# Shaping a nanobody against ribosomal protein L9

The target, 50S ribosomal protein L9 from Mycoplasmatota (possibly a single domain of it): MKKLKSEIDGKKVTLGIQIGQDGKLFGAVTTKQIVEAFEQVHHILIDKKKVELSSDINSVGIYTATVQLHKDIKAQFEVHIIEK

The starting nanobody: QVQLVESGGGLVQAGGSLRLSCAASGRTYPIFAMGWFRQAQGKEREFVATIRLVSGSTYYTNSVKGRFTISRDDATNTVYLQMNSLKPEDTAIYYCAALTTYIVDPAVSRDDYDYWGQGTQVTVSS

The predicted pose of the binder on its target:
């Protein structure tokens, strides 16, 4: 389990989304999509139910995702949201 | 870089079936989705089907729903398009495409895809 934390910590994923004229996202970015992207890039399965974001994703930018691996073990990775 | 090689095209009678394959090779980027587009003579390249490689989620243009099935081989970055109940209007060059940036929306636009194969001809005679 501590090995899994070290494999997740400091990683990043990038997701593209359409941006409206006012800079707001067209649609939502979900934890399902985030873990799907993470699995494809890093080949690590993450339970979306164990993922918490630093804030709601309302704009392009960099967000932190925290993964609860065990009672006392958490890992963090970056979620980069860009205009597609 | 990603290289895409289509195969399986040919001449078939209306009502028949063909199975297209697309193998992806060369890899500096993960592939998030693969899709099929087609271009009939004198027309623009149009979306046919796409599959997300992790989730397996699929999406089809309306004119092929129920007749075409896109699928994948998890081990080999290969996708297939099973085309059943073929009609003359399915005649086109079929192109495989790969998406190497994860996008949130369904990848149904040709502008969503970064890499393209050379195409394989499908001709459906009446």
């Amino acid at each position: 389990m501590k090995k899994l934390k070290s494999e997740i910590d400091g990683k990043k994923v990038t997701l593209g989304i359409q941006i409206g004229q006012d800079g707001k996202l067209f649609g939502a970015v979900t934890t399902k999509q985030i873990v799907e992207a993470f699995e494809q890039v890093h080949h690590i399965l993450i339970d979306k139910k164990k993922v918490e974001l630093s804030s709601d994703i309302n704009s392009v930018g960099i967000y932190t995702a925290t993964v609860q691996l065990h009672k006392d073990i958490k890992a963090q990775f970056e979620v980069h949201i860009i205009e597609k | 870089q990603v290289q895409l090689v289509e195969s399986g095209g040919g001449l078939v009678q209306a009502g028949g079936s063909l199975r297209l394959s697309c193998a992806a090779s060369g890899r500096t980027y993960p592939i998030f989705a693969m899709g099929w587009f087609r271009q009939a003579q004198g027309k623009e390249r149009e979306f046919v089907a796409t599959i997300r490689l992790v989730s397996g989620s699929t999406y089809y243009t309306n004119s092929v729903k129920g007749r075409f099935t896109i699928s994948r081989d998890d081990a080999t970055n290969t996708v297939y398009l099973q085309m059943n109940s073929l009609k003359p209007e399915d005649t086109a060059i079929y192109y495989c495409a790969a998406l190497t940036t994860y996008i949130v929306d369904p990848a149904v636009s040709r502008d969503d895809y970064d890499y393209w194969g050379q195409g394989t001809q499908v001709t459906v005679s009446s």

Nanobody residues are numbered sequentially, without an antibody scheme. All structures here are predicted, and every outcome is computed from their interfaces rather than measured.

The site combines a target strand running from Thr14 to Ile17, a helix face bearing Gln33, Glu36, Ala37, Gln40 and Val41, and the nearby Ile82 and Lys84. The binder's CDR1 and CDR2 loops meet the helix, while CDR3 pairs with the strand and reaches Lys84. Each candidate is compared with the working design, the best one so far.

## CDR3 between strand and helix

What does Y102D do to the binder's CDR3?

Prediction: It scores far below the starting design. Tyr102 packs against target Leu15, Gln33, Glu36 and Ala37, hydrogen-bonds to Glu36 and pairs its backbone with Gly16. With aspartate, no reliable pose emerges, plausibly because the ring is gone and a negative charge would sit near Glu36.

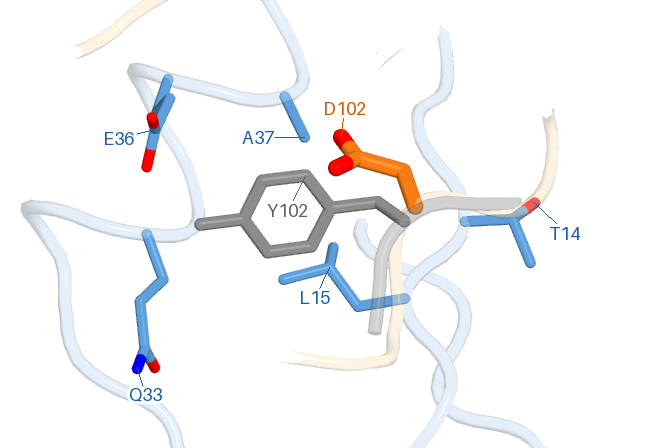
Y102D laid onto the earlier pose near Leu15, Gln33 and Glu36, with the old side chain gray, the new one orange and target residues blue. These views use one predicted model apiece and draw its polar contacts as dashes; the text goes by what most predictions agree on, which may be fewer bonds.

How does an uncharged replacement, Y102L, fare?

Prediction: It is strongly disfavored by the calculation, and the complex cannot be placed with confidence. Leucine is hydrophobic but lacks tyrosine's flat ring and hydroxyl, so greasiness alone seems insufficient.

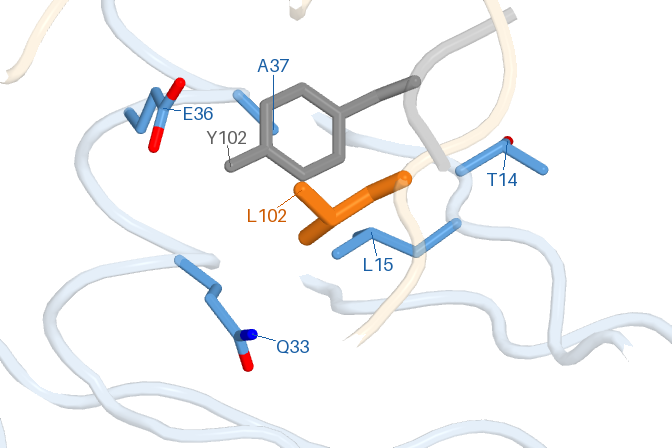
Y102L with target Leu15, Gln33, Glu36 and Ala37.

What about the longer, more flexible Y102M?

Prediction: This is a far poorer predicted binder, again without a dependable pose. Methionine can bend to fit, yet it apparently cannot replace tyrosine's broad packing and its bond to target Glu36.

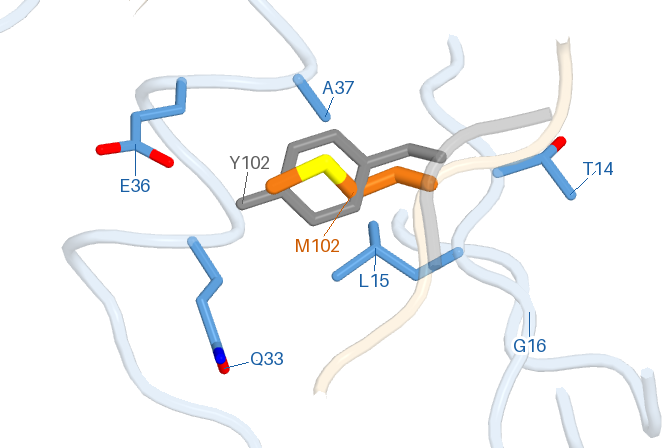
Y102M with target Leu15, Gly16, Glu36 and Ala37.

## The Lys84 edge and CDR2

What follows from reversing a CDR3 charge with D112R?

Prediction: The candidate scores about level with the working design and is not kept. Binder Asp112 forms a salt bridge with target Lys84, whereas arginine packs on Gln18 and Lys84 and hydrogen-bonds to the Lys84 backbone. Binder Asp105 trades its own bridge for contact with Gln18, while binder Asp114 takes up pairing with Lys84. These exchanges may roughly cancel.

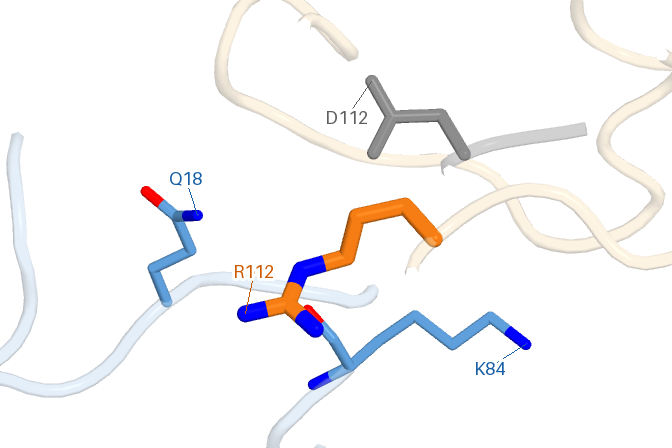
D112R with target Gln18 and Lys84.

Does L53I in CDR2 make a difference?

Prediction: The calculation is essentially indifferent, so leucine stays. Both isomers only graze target Gln40, and moving the branch point leaves size and hydrophobicity much the same.

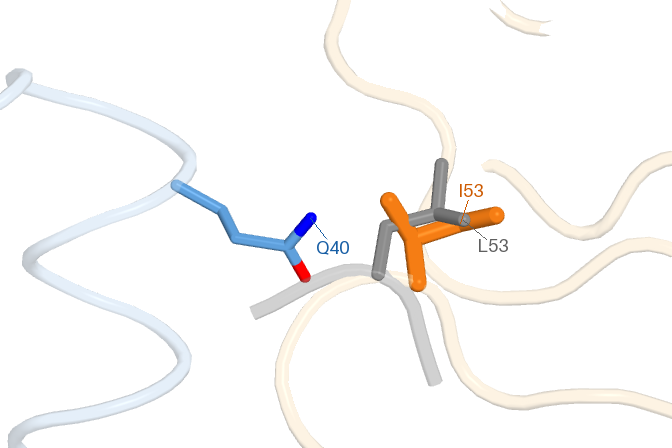
L53I beside target Gln40.

What does an aromatic ring bring in L53F?

Prediction: The edit is computed to be favorable and enters the working design. Like leucine, phenylalanine only brushes target Gln40, so the contacts do not explain the gain. The ring might help support the surrounding loops.

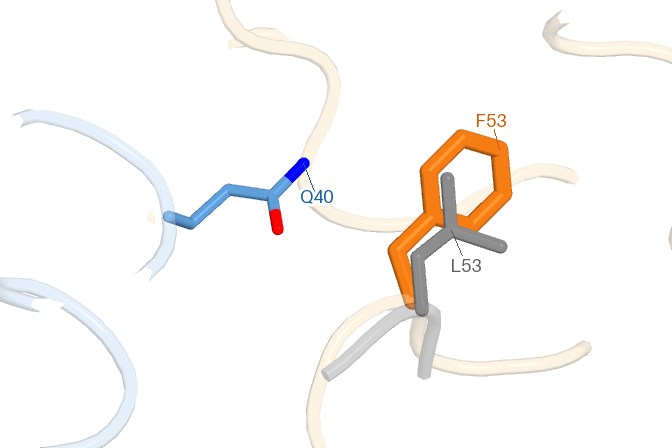
L53F beside target Gln40.

## CDR3 at the strands, CDR1 at the helix

How does T101Y in CDR3 compare?

Prediction: It is expected to hurt badly. Binder Thr101 makes only glancing contact with target Ile82, and the tyrosine version finds no trustworthy pose. A long, rigid ring may be too much for this space.

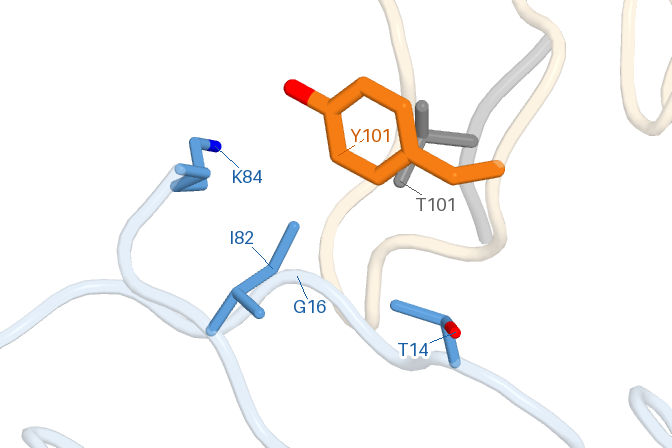
T101Y with target Thr14, Gly16, Ile82 and Lys84.

What happens when I31A shortens a CDR1 side chain?

Prediction: The candidate scores below the working design. The backbone hydrogen bond from position 31 to target Gln40 survives, and binder Tyr102 gains one to the Gln33 backbone. However, binder Pro30 and Phe32 both lose their packing on target Val41, suggesting that isoleucine helps position its neighbors.

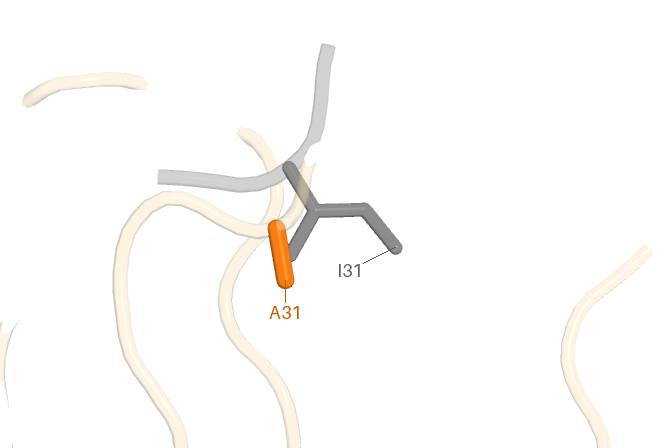
I31A, with no target residue close enough to be drawn.

How is a small polar group in CDR3, I103S, received?

Prediction: It is computed to be highly unfavorable. Binder Ile103 lies against target Gly16 and Lys84, but serine leaves the docking uncertain. Isoleucine can cover the nonpolar stem of a lysine and tends to favor an extended backbone, and either property could matter here.

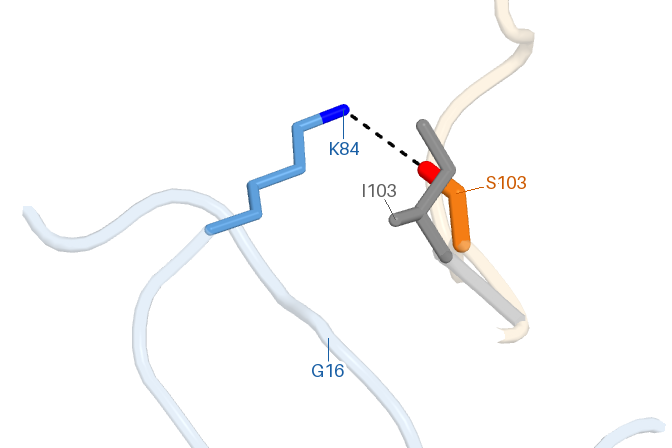
I103S with target Gly16 and Lys84.

What is the effect of adding a charge through T101D?

Prediction: The calculation strongly disfavors it. Threonine's light touch on target Ile82 gives way to a complex with no convincing pose. Aspartate is costly to strip of water, and a hydrocarbon neighbor would offer little in return.

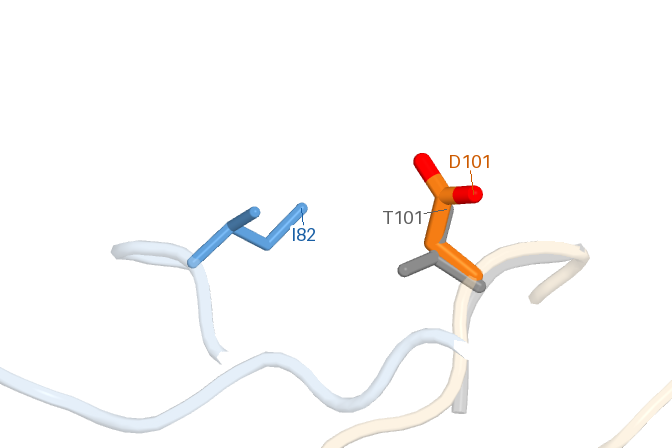
T101D laid onto the earlier pose beside target Ile82.

And what of T101L at the same position?

Prediction: This is a better predicted binder, and the working design becomes L53F+T101L. Leucine packs against target Ile82, which threonine only skims. A medium-sized aliphatic group seems to supply both the reach and the nonpolar surface this spot needs.

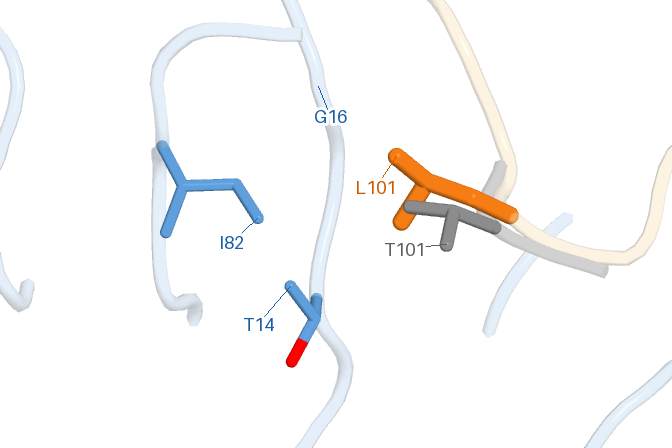
T101L with target Thr14, Gly16 and Ile82.

How does CDR1 respond to P30L?

Prediction: The candidate falls far below the working design in the calculation. Binder Pro30 rests on target Val41, whereas leucine keeps no lasting contact with the target despite being larger. Proline's ring probably sets a loop shape that presents it to the helix.

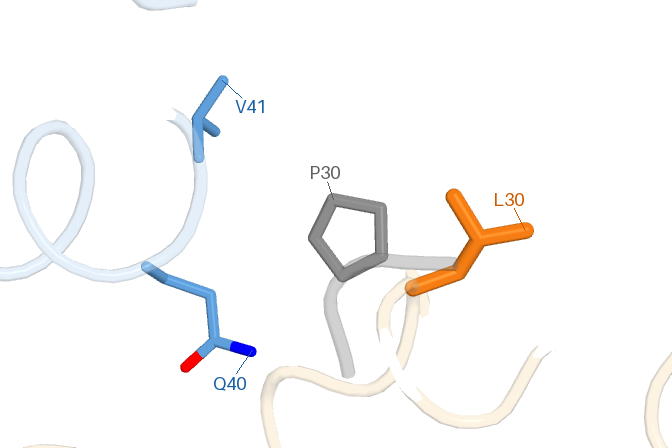
P30L with target Gln40 and Val41.

## The helix face and the surrounding binder loops

What does a positive charge, Y102R, do near the helix?

Prediction: It is expected to hurt greatly. Arginine could in principle pair with target Glu36, but no credible pose replaces tyrosine's packing and hydrogen bonds. Its charged, flexible chain may be a poor match for Leu15 and Ala37.

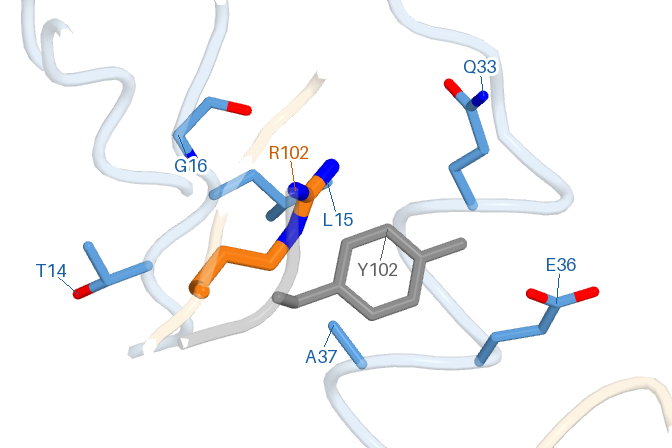
Y102R laid onto the earlier pose near target Leu15, Gln33, Glu36 and Ala37.

Where does the neutral amide of Y102Q stand?

Prediction: It scores far below the working design. Glutamine keeps the backbone pairing with target Gly16 and the packing on Leu15 and Ala37, and it hydrogen-bonds to the Gln33 backbone. Lost are tyrosine's packing on Gln33 and Glu36 and its bond to Glu36, while binder Phe32 exchanges Val41 for Ala37. Strand pairing apparently cannot make up for thinner coverage of the helix.

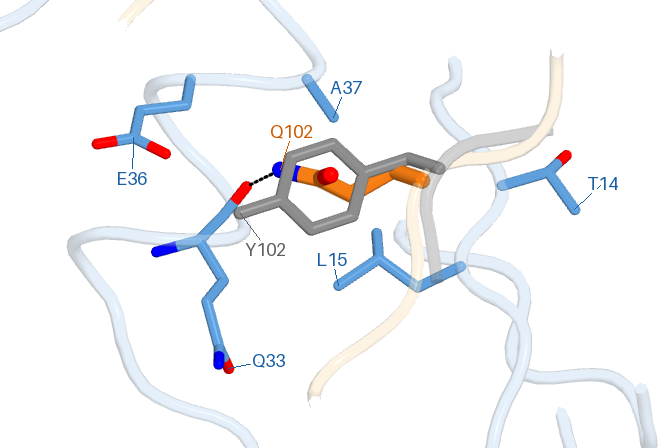
Y102Q with target Leu15, Gln33, Glu36 and Ala37.

How does another aromatic, Y102W, perform?

Prediction: It is a much poorer predicted binder. Tryptophan retains tyrosine's packing partners and the Gly16 pairing, but hydrogen-bonds to target Gln40 instead of Glu36. Binder Ile31 loses its backbone bond to Gln40, and binder Val54 leaves Glu36. New contacts, from the Phe53 backbone to Gln40 and from Leu101 to Lys84, do not compensate. The larger ring seems to disturb the neighboring loops.

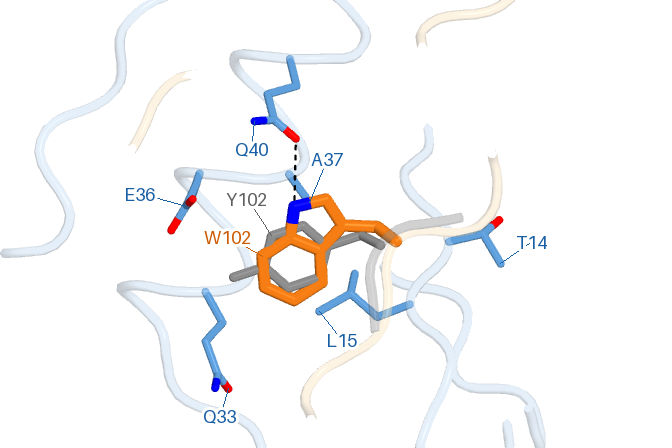
Y102W with target Leu15, Gln33, Glu36, Ala37 and Gln40.

What comes of placing lysine in CDR2 with F53K?

Prediction: The edit is computed to be unfavorable. Lysine packs on target Gln40, which phenylalanine hardly reaches, so added contact does not account for the result. With leucine and isoleucine also trailing phenylalanine, the ring may matter mainly within the binder.

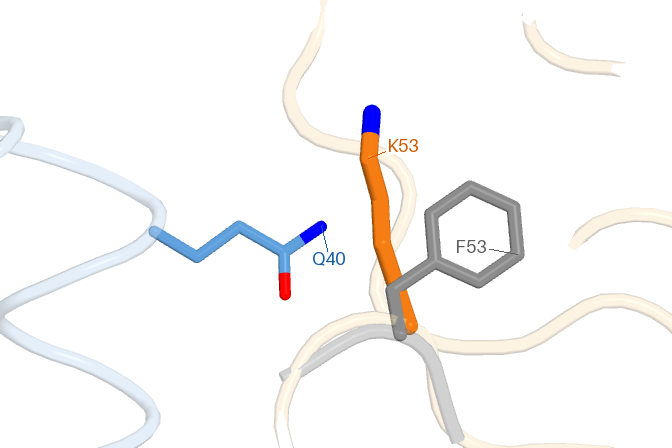
F53K beside target Gln40.

What does constraining the CDR3 backbone with L101P do?

Prediction: It is heavily disfavored by the calculation. Leucine packs on target Ile82, while the proline version has no well-defined pose. Proline is shorter and may distort the backbone just where binder Tyr102 pairs with the target strand.

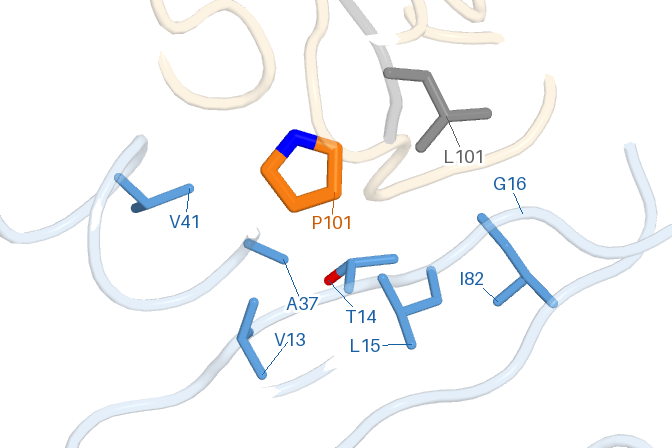
L101P with target Thr14, Leu15, Gly16, Val41 and Ile82.

How does proline fare farther along CDR3, in A107P?

Prediction: It scores above the working design and is kept. Neither alanine nor proline holds a steady contact with the target, though binder Phe32 gains packing on target Ala37. The benefit is presumably indirect, perhaps from stiffening CDR3 in a suitable shape.

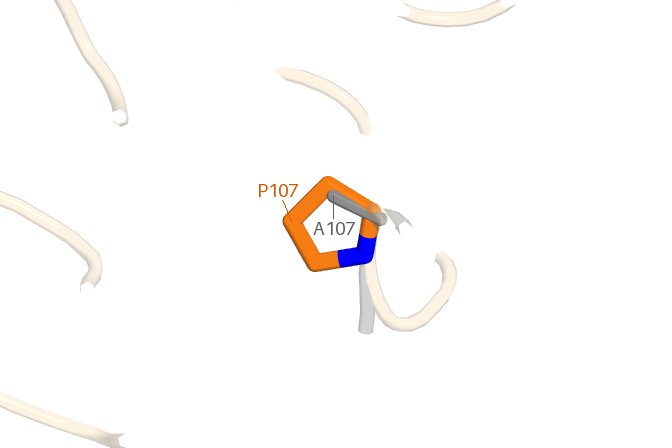
A107P, with no target residue close enough to be drawn.

## The resulting complex

The best design overall carries L53F+T101L+A107P. It is a far better predicted binder than the start, and its interface is modelled with confidence.

Its sequence: QVQLVESGGGLVQAGGSLRLSCAASGRTYPIFAMGWFRQAQGKEREFVATIRFVSGSTYYTNSVKGRFTISRDDATNTVYLQMNSLKPEDTAIYYCAALTLYIVDPPVSRDDYDYWGQGTQVTVSS

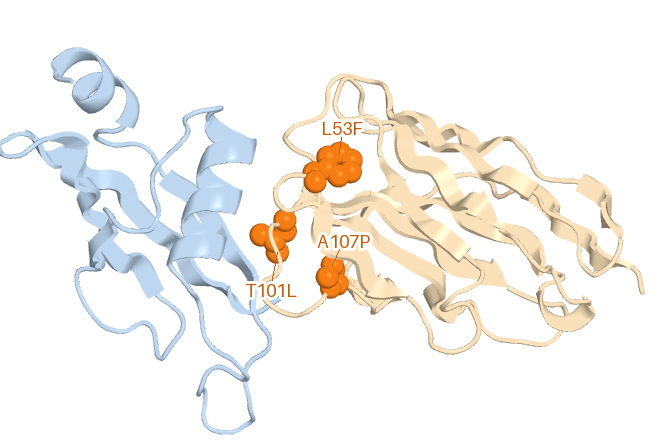
The whole final complex, with the target pale blue, the binder pale orange and the side chains that differ from the start as orange spheres.

## What this target wants from a binder

The predictions favor a CDR3 that lies along the target strand, with the backbones of binder Tyr102 and Val104 bonded to Gly16. Tyrosine at 102 spans strand and helix and bonds to Glu36, and every replacement tried, even tryptophan, scores far lower. Position 101 prefers leucine, which ends up against target Thr14, Gly16 and Ile82, while tyrosine, aspartate and proline are best avoided there. At 103, isoleucine against Lys84 is favored over serine.

Along the helix, the calculation favors keeping binder Pro30 and Ile31, which with Phe32 hold CDR1 against Ala37, Gln40 and Val41. Binder Asp105 and Asp112 pair with target Lys84, although this edge tolerates a charge reversal at 112. Phe53 and Pro107 are expected to help with little or no direct contact. Overall, the predictions favor closely fitted side chains on well-supported loops, and argue against charges at 53, 101 and 102.